The surface this nanobody covered on its target, an OmpA-OmpF porin of the OOP family from Saprospirales, ran from a helix rich in charged side chains across a leucine-bearing strand to a polar loop. All structures and effects here came from comparing computed models, and none was measured.

Target sequence: MLRTLLFLTFLCTCVCAQAQNTISPTDQDYQISIFFGGGSYYIDQEQATRLRDFLDGIPDIKGYEVEVQGHTDDIGNRDYNLRLSDYRTRSVKERLIAYPVPEGAIHLLPLGEDSPSFDNATWKGKLSNRRVDIIFRRVVI

Starting nanobody: QLQLVESGGGLVQAGGSMRLSCAASRNVDLPYMGWHRQAPGKQRELVAKILASFIDYADSVKGRFTISRDNTKNTVYLQMNSLKVEDTAVYYCAAVVRKSDRLYWGQGTQVTVSS

A model of the two together, with the target as the first chain:
């Protein structure tokens, strides 16, 4: 929390309120969704830029465990969609490693069509299910 | 809550073979089952996985390791042949239950390859 962050280190005054910089950001999970075209696992430049900007905003990124959940809409058979979601998670993992995020902290969950967050009965819901959710959770020691 | 129980680890000489097993505690649909390993001082890495009908291997084990599963027992196996000292690690089973967004892990089993 360097940019602000004044929680730091002042010991003299009794600002008993000081120096608690370590409280806020470490309790927050961070999440972004990356969206894909139908049948695609390619991350276009707009989504890649959104992802990089999001990662830049995470303080102490190595203190997090990362869950990468791949989703599809309900078009196609279940096995095909499991495979597509796996490829989507791999595409995201490649970008995370390059940032870098430690590979051992990254967990891929290829969920296919089995856990939709949006209503597949509508076209907007189908489009919204063509995604990967990337969830950074703080590691508790 | 699903439990995964690994077995089959132990000490083996380089060039030898070993088979790991991982059984799920419940009879549920597991579209994903796989093996990861963590060597001393290294990050955990995927070794092999089965996702529906698709199988993937890490490059370092291709041709030496074979993953298979018995769908009637919700059990996944890792046959490890031509073992090398660098295969020494704790091996962890991992699985996803259908319609769960949660990755389950076993407790791990030690594999030690001596020269």
């Amino acid at each position: 929390m360097l940019r602000t962050l004044l929680f730091l280190t002042f010991l003299c005054t009794c600002v008993c309120a000081q120096a608690q910089n370590t409280i806020s950001p470490t309790d927050q999970d961070y999440q972004i969704s990356i969206f894909f075209g139908g049948g695609s696992y390619y991350i276009d430049q707009e989504q890649a830029t959104r992802l990089r900007d999001f990662l830049d905003g995470i303080p102490d990124i190595k203190g997090y465990e990362v869950e990468v959940q791949g989703h599809t809409d309900d078009i196609g058979n279940r096995d095909y969609n499991l495979r597509l979601s796996d490829y989507r998670t791999r595409s995201v993992k490649e970008r995370l490693i390059a940032y870098p995020v430690p590979e051992g902290a990254i967990h891929l969950l290829p969920l296919g069509e089995d856990s939709p967050s949006f209503d597949n009965a509508t076209w907007k819901g189908k489009l919204s299910n063509r995604r990967v959710d990337i969830i950074f959770r703080r590691v508790v020691i | 809550q699903l439990q995964l129980v690994e077995s089959g680890g132990g000490l083996v000489q380089a060039g030898g073979s070993m088979r790991l097993s991982c059984a799920a505690s419940r009879n549920v649909d597991l579209p994903y089952m796989g093996w990861h390993r963590q060597a001393p001082g290294k990050q955990r890495e995927l070794v092999a996985k089965i996702l529906a009908s698709f199988i993937d291997y890490a490059d370092s084990v291709k041709g030496r390791f074979t993953i298979s599963r018995d769908n009637t027992k919700n059990t996944v196996y890792l046959q490890m042949n031509s073992l090398k000292v660098e295969d020494t690690a704790v091996y962890y089973c991992a699985a996803v239950v259908r319609k769960s967004d949660r990755l389950y892990w076993g407790q791990g089993t030690q594999v030690t390859v001596s020269s």

Numbering is sequential along each chain and follows no antibody scheme. At the start, CDR1 and CDR2 lay mainly against the target helix spanning R78 to R90, while CDR3 reached target L109 and D114. Each variant was built on the running best, initially the starting nanobody.

The interaction made by the L51W variant was predicted to lose much of its strength against the running best. In CDR2, leucine had nestled against target L82, D86 and P110. With tryptophan, the binder could not be placed reliably, which suggested that the indole was too bulky for that space.

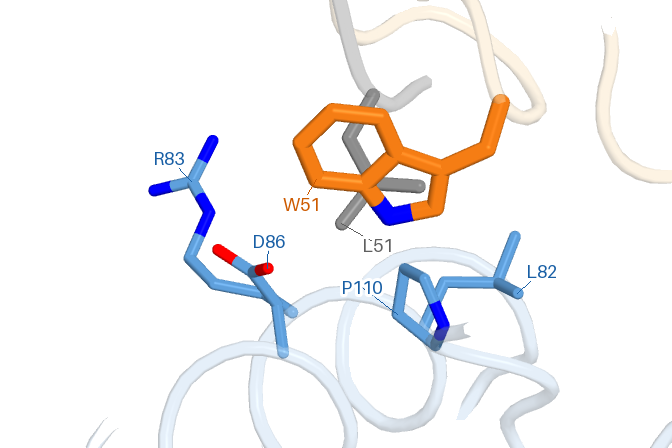
L51W beside target L82, R83, D86 and P110, with the old side chain gray, the new one orange and target residues blue. Here and below, any dashes link polar atoms that lie close in one sampled model; some don't hold up in repeat predictions, and the text doesn't count them.

The computed outcome of A52G for engagement of the target was essentially no change, and alanine stayed. This CDR2 residue had rested on target D79, whereas glycine only grazed D79 and L82. Binder S53 gained a hydrogen bond to D79 and binder F54 settled against it, perhaps compensating for the missing methyl.

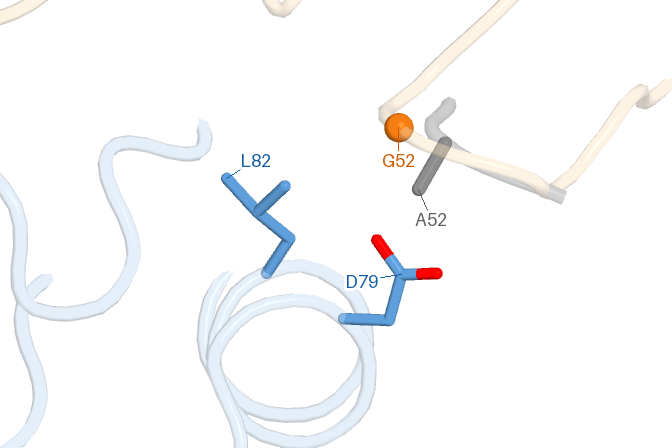
A52G with target D79 and L82.

In the computational screen, K99R was predicted to leave binding about the same, so it was not kept. The CDR3 lysine had lain against target D114. Arginine preserved the positive charge but only brushed target D114 and S115.

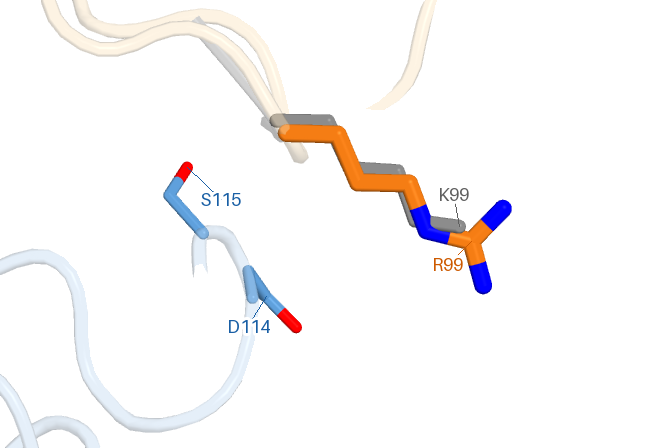
K99R with target D114 and S115.

The modelled interaction of the D29W variant was far weaker than that of the running best. The CDR1 aspartate had formed a salt bridge with target R78, and the variant had no dependable binding arrangement. Lost charge pairing, added bulk or both could have been responsible.

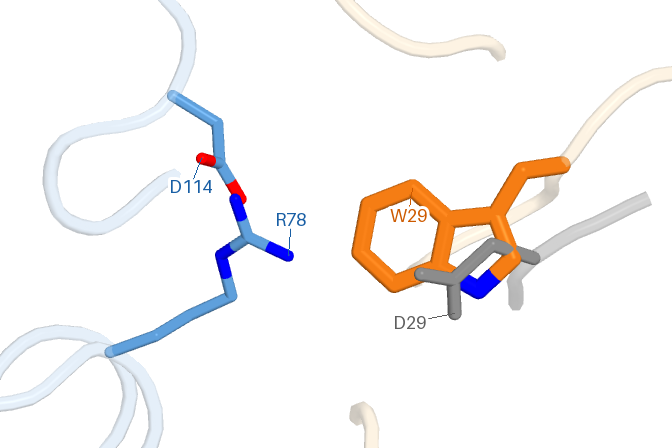
D29W with target R78 and D114.

The predicted outcome of D101E was an improvement, and it became the running best. In CDR3, aspartate had only skimmed target E67, Q69, L109 and L111, while glutamate packed against L111 and S115. The charge was unchanged, so the extra methylene probably helped by bringing the side chain within reach of the loop.

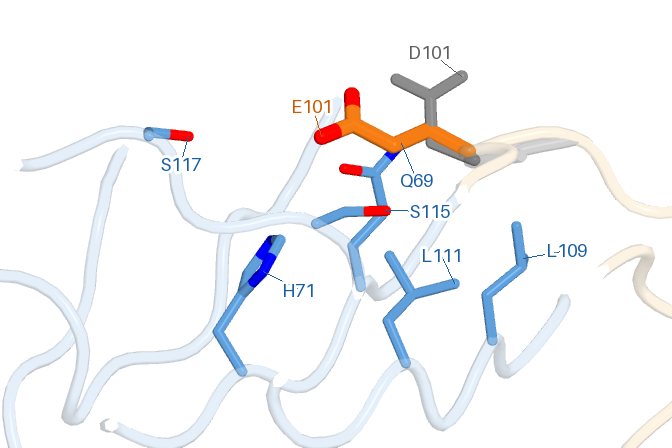
D101E with target Q69, H71, L109, L111, S115 and S117.

L51V was predicted to weaken binding sharply. Valine still met target D86 and P110 but lost leucine's contact with target L82. The shorter side chain apparently could not span the hydrophobic gap between helix and strand.

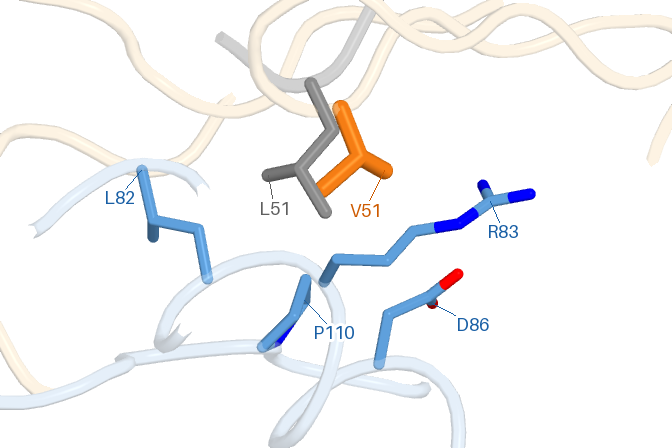
L51V with target L82, R83, D86 and P110.

The interaction made by the L51I variant lost predicted strength against the running best. Isoleucine touched target L82, D86 and P110 just as leucine had, so the contacts alone did not explain the loss. Branching next to the backbone may have made for a poorer fit.

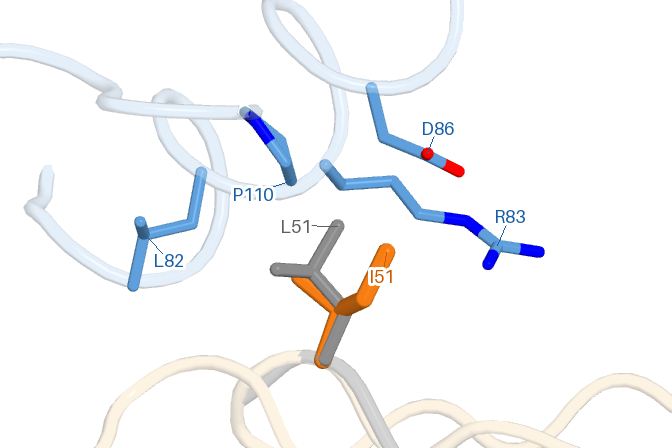
L51I with target L82, R83, D86 and P110, the old binder laid onto the new pose.

For A52N, the computed outcome was a loss of engagement. Asparagine traded alanine's packing on target D79 for a hydrogen bond and leaned on target L82, while binder E101 gained a backbone hydrogen bond to target Q69. However, binder P31 came away from L82, so the larger residue may have disturbed the packing around it.

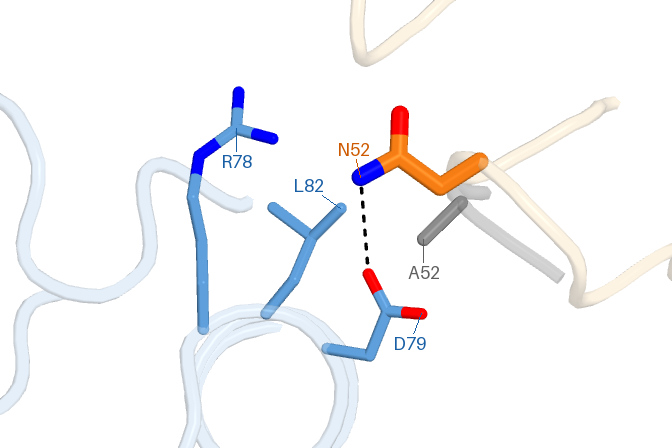
A52N with target R78, D79 and L82.

In the screen, F54E was predicted to weaken binding greatly. The CDR2 phenylalanine had lain against target R83, and with glutamate no trustworthy complex emerged. Although a carboxylate can pair with arginine, this position seemed to need the ring's broad surface, and the acidic residues on the target helix may also have repelled it.

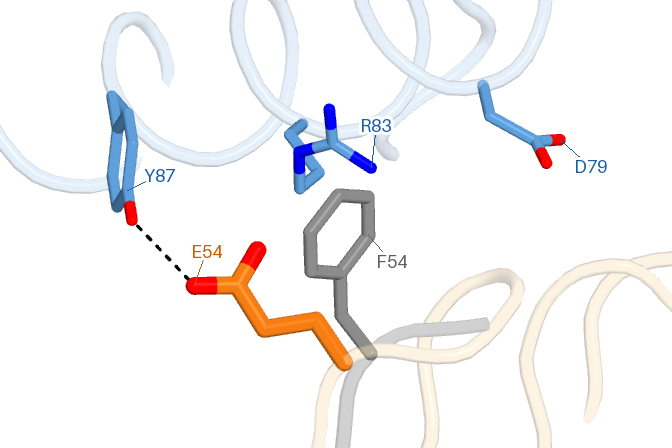
F54E with target D79, R83 and Y87.

The K99T variant made a weaker modelled interaction than the running best. Lysine's contact with target D114 gave way to a faint touch on target S115. Arginine had also loosened that contact without a penalty, so the length or positive charge it shared with lysine may have mattered more.

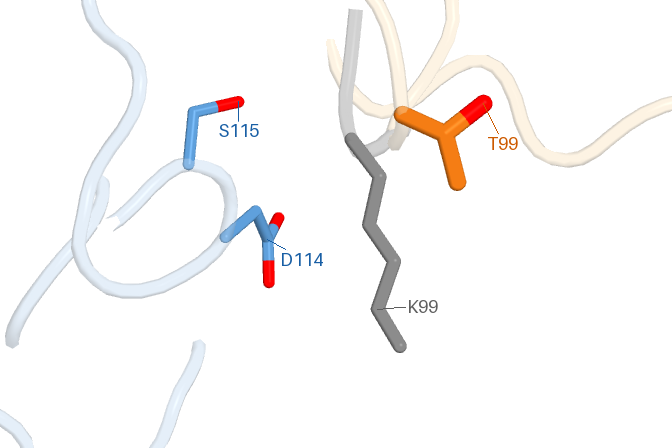
K99T with target D114 and S115.

The predicted outcome of D29T+S100N was a large loss. Threonine gave up the salt bridge to target R78 and found no stable partner, while asparagine in CDR3, like serine, hardly reached target L111 and S115. Binder R98 also lost its packing against R78 and its salt bridge to target D114. These changes and the D29W result pointed toward position 29, but neither substitution was tested alone.

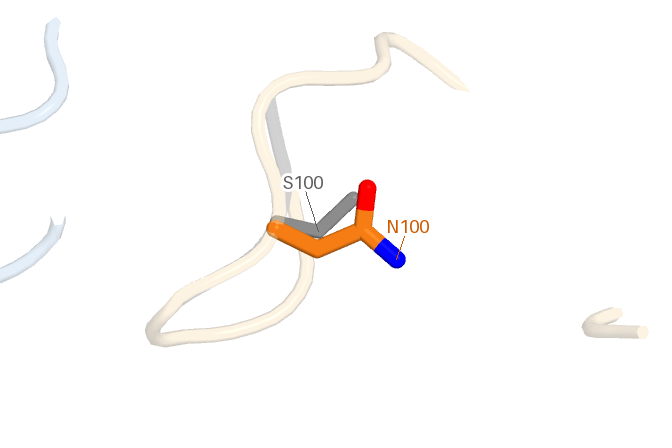
S100N, with no target residue close enough to be drawn.

L103F was predicted to strengthen binding, and it joined E101 in the running best. The CDR3 leucine had contacted target L109, whereas phenylalanine covered both L108 and L109. Elsewhere, binder F54 gained contact with target D79 and binder K99 came off target D114. The broader ring plausibly buried more of the hydrophobic strand.

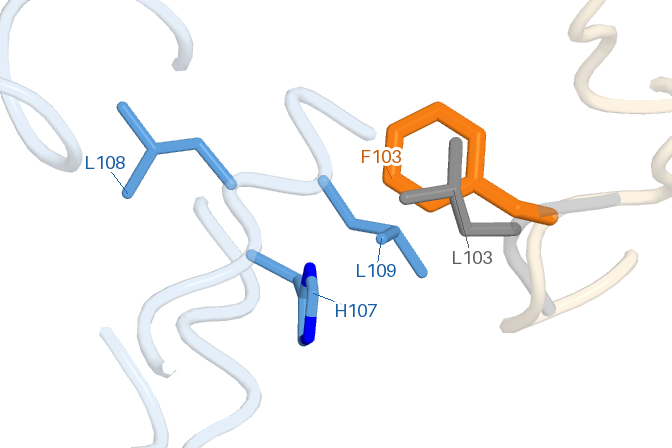
L103F with target H107, L108 and L109.

The interaction made by the R98T+E101R variant gained a great deal of predicted strength, and both substitutions were carried forward. Binder R98 had formed a salt bridge with target D114 but sat near the like charge of target R78. Threonine packed against target L111 and D114, hydrogen bonded to D114 and made a backbone hydrogen bond to target S115.

At binder position 101, arginine dropped glutamate's contact with target Q69, kept those with L111 and S115, and added hydrogen bonds to target S117 and to the side chain and backbone of S115. Binder V96 also reached target L109, while F103 left target L108. Closer hydrogen bonding to the loop probably outweighed the like charges now nearby (binder D29 by target D114, binder K99 by target R78), though the gain could not be assigned to either substitution alone.

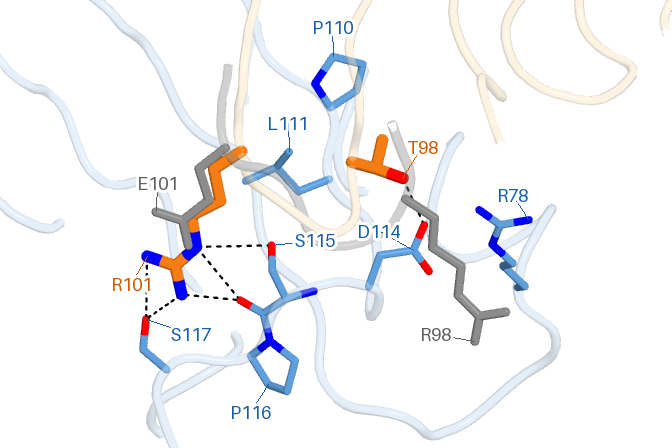
R98T+E101R with target R78, P110, L111, D114, S115, P116 and S117.

The computed outcome of F103Y was no real change, and phenylalanine stayed. Both rings rested against target H107 and L109, so the added hydroxyl seemed to be tolerated without contributing.

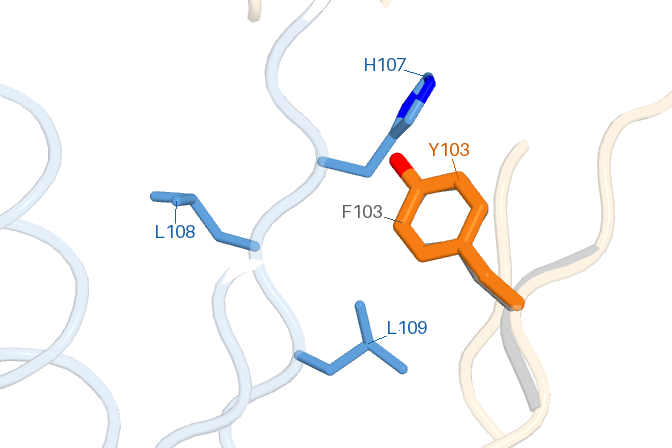
F103Y with target H107, L108 and L109.

In the screen, L51E was predicted to weaken binding severely. Glutamate kept contact with target L82 and D86 and formed a salt bridge with target R83, but it left target P110 and put a negative charge beside D86. Binder K49 ended up near the like charge of R83, framework Q43 lost its hold on target G104, and binder R101 lost a hydrogen bond to target S115. The new salt bridge apparently could not pay for placing a charge in leucine's site.

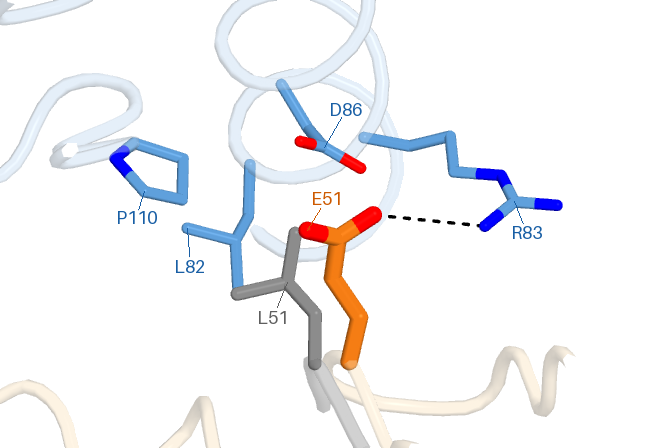
L51E with target L82, R83, D86 and P110.

The modelled interaction of the T98S+R101K variant lost strength against the running best. Serine retained threonine's hydrogen bonds but no longer packed against target L111. Lysine still lay on target L111 and S115 but lacked arginine's hydrogen bonds to S115 and S117. The missing methyl, the missing guanidinium or both could have accounted for the loss.

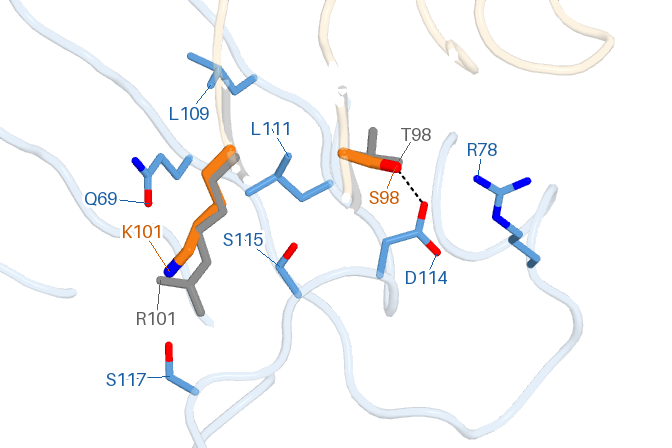
T98S+R101K with target Q69, R78, L109, L111, D114, S115 and S117.

For A52K, the predicted outcome was a large loss of engagement. Where alanine had rested on target D79, lysine formed a salt bridge with target D114. Binder D29 lost its salt bridge to target R78, and binder P31 lost target L82, suggesting that the long side chain had shifted the binder at CDR1's expense.

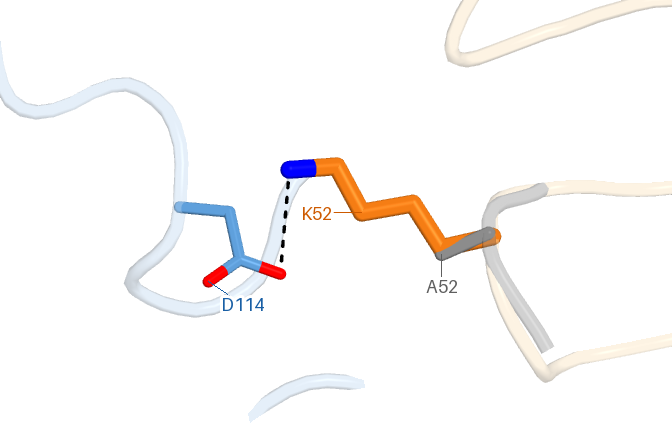
A52K with target D114, the old binder laid onto the new pose.

The best design overall carried R98T+D101R+L103F relative to the start, all in CDR3. Its interface was modelled with confidence, and it was predicted to bind far better than the starting nanobody.

Final sequence: QLQLVESGGGLVQAGGSMRLSCAASRNVDLPYMGWHRQAPGKQRELVAKILASFIDYADSVKGRFTISRDNTKNTVYLQMNSLKVEDTAVYYCAAVVTKSRRFYWGQGTQVTVSS

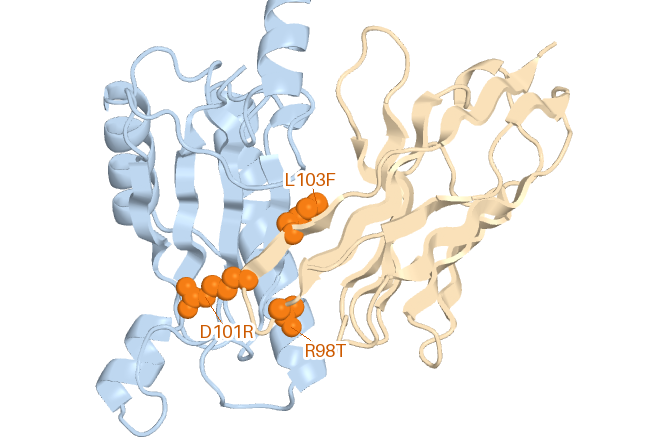
The final complex, with the target pale blue, the binder pale orange and side chains that differ from the start as orange spheres.

Along the target helix, the predictions favored keeping what the binder began with: aspartate at 29 to pair with target R78, leucine at 51 between target L82, D86 and P110, alanine or glycine at 52, and phenylalanine at 54 against target D79 and R83. Binder K49 and D56 also made salt bridges to this helix, but they were never varied.

On the strand and loop, the predictions favored phenylalanine or tyrosine at 103 over target H107 and L109, lysine or arginine at 99, and threonine at 98 together with arginine at 101 to pack against target L111 and hydrogen bond to target D114, S115 and S117. They argued against changing the size, branching or charge of binder L51, enlarging position 52, making position 54 acidic, giving up D29, or trimming 98 and 101 together to serine and lysine. A new salt bridge or hydrogen bond was not favored where it came at the expense of the existing fit around positions 51 and 52.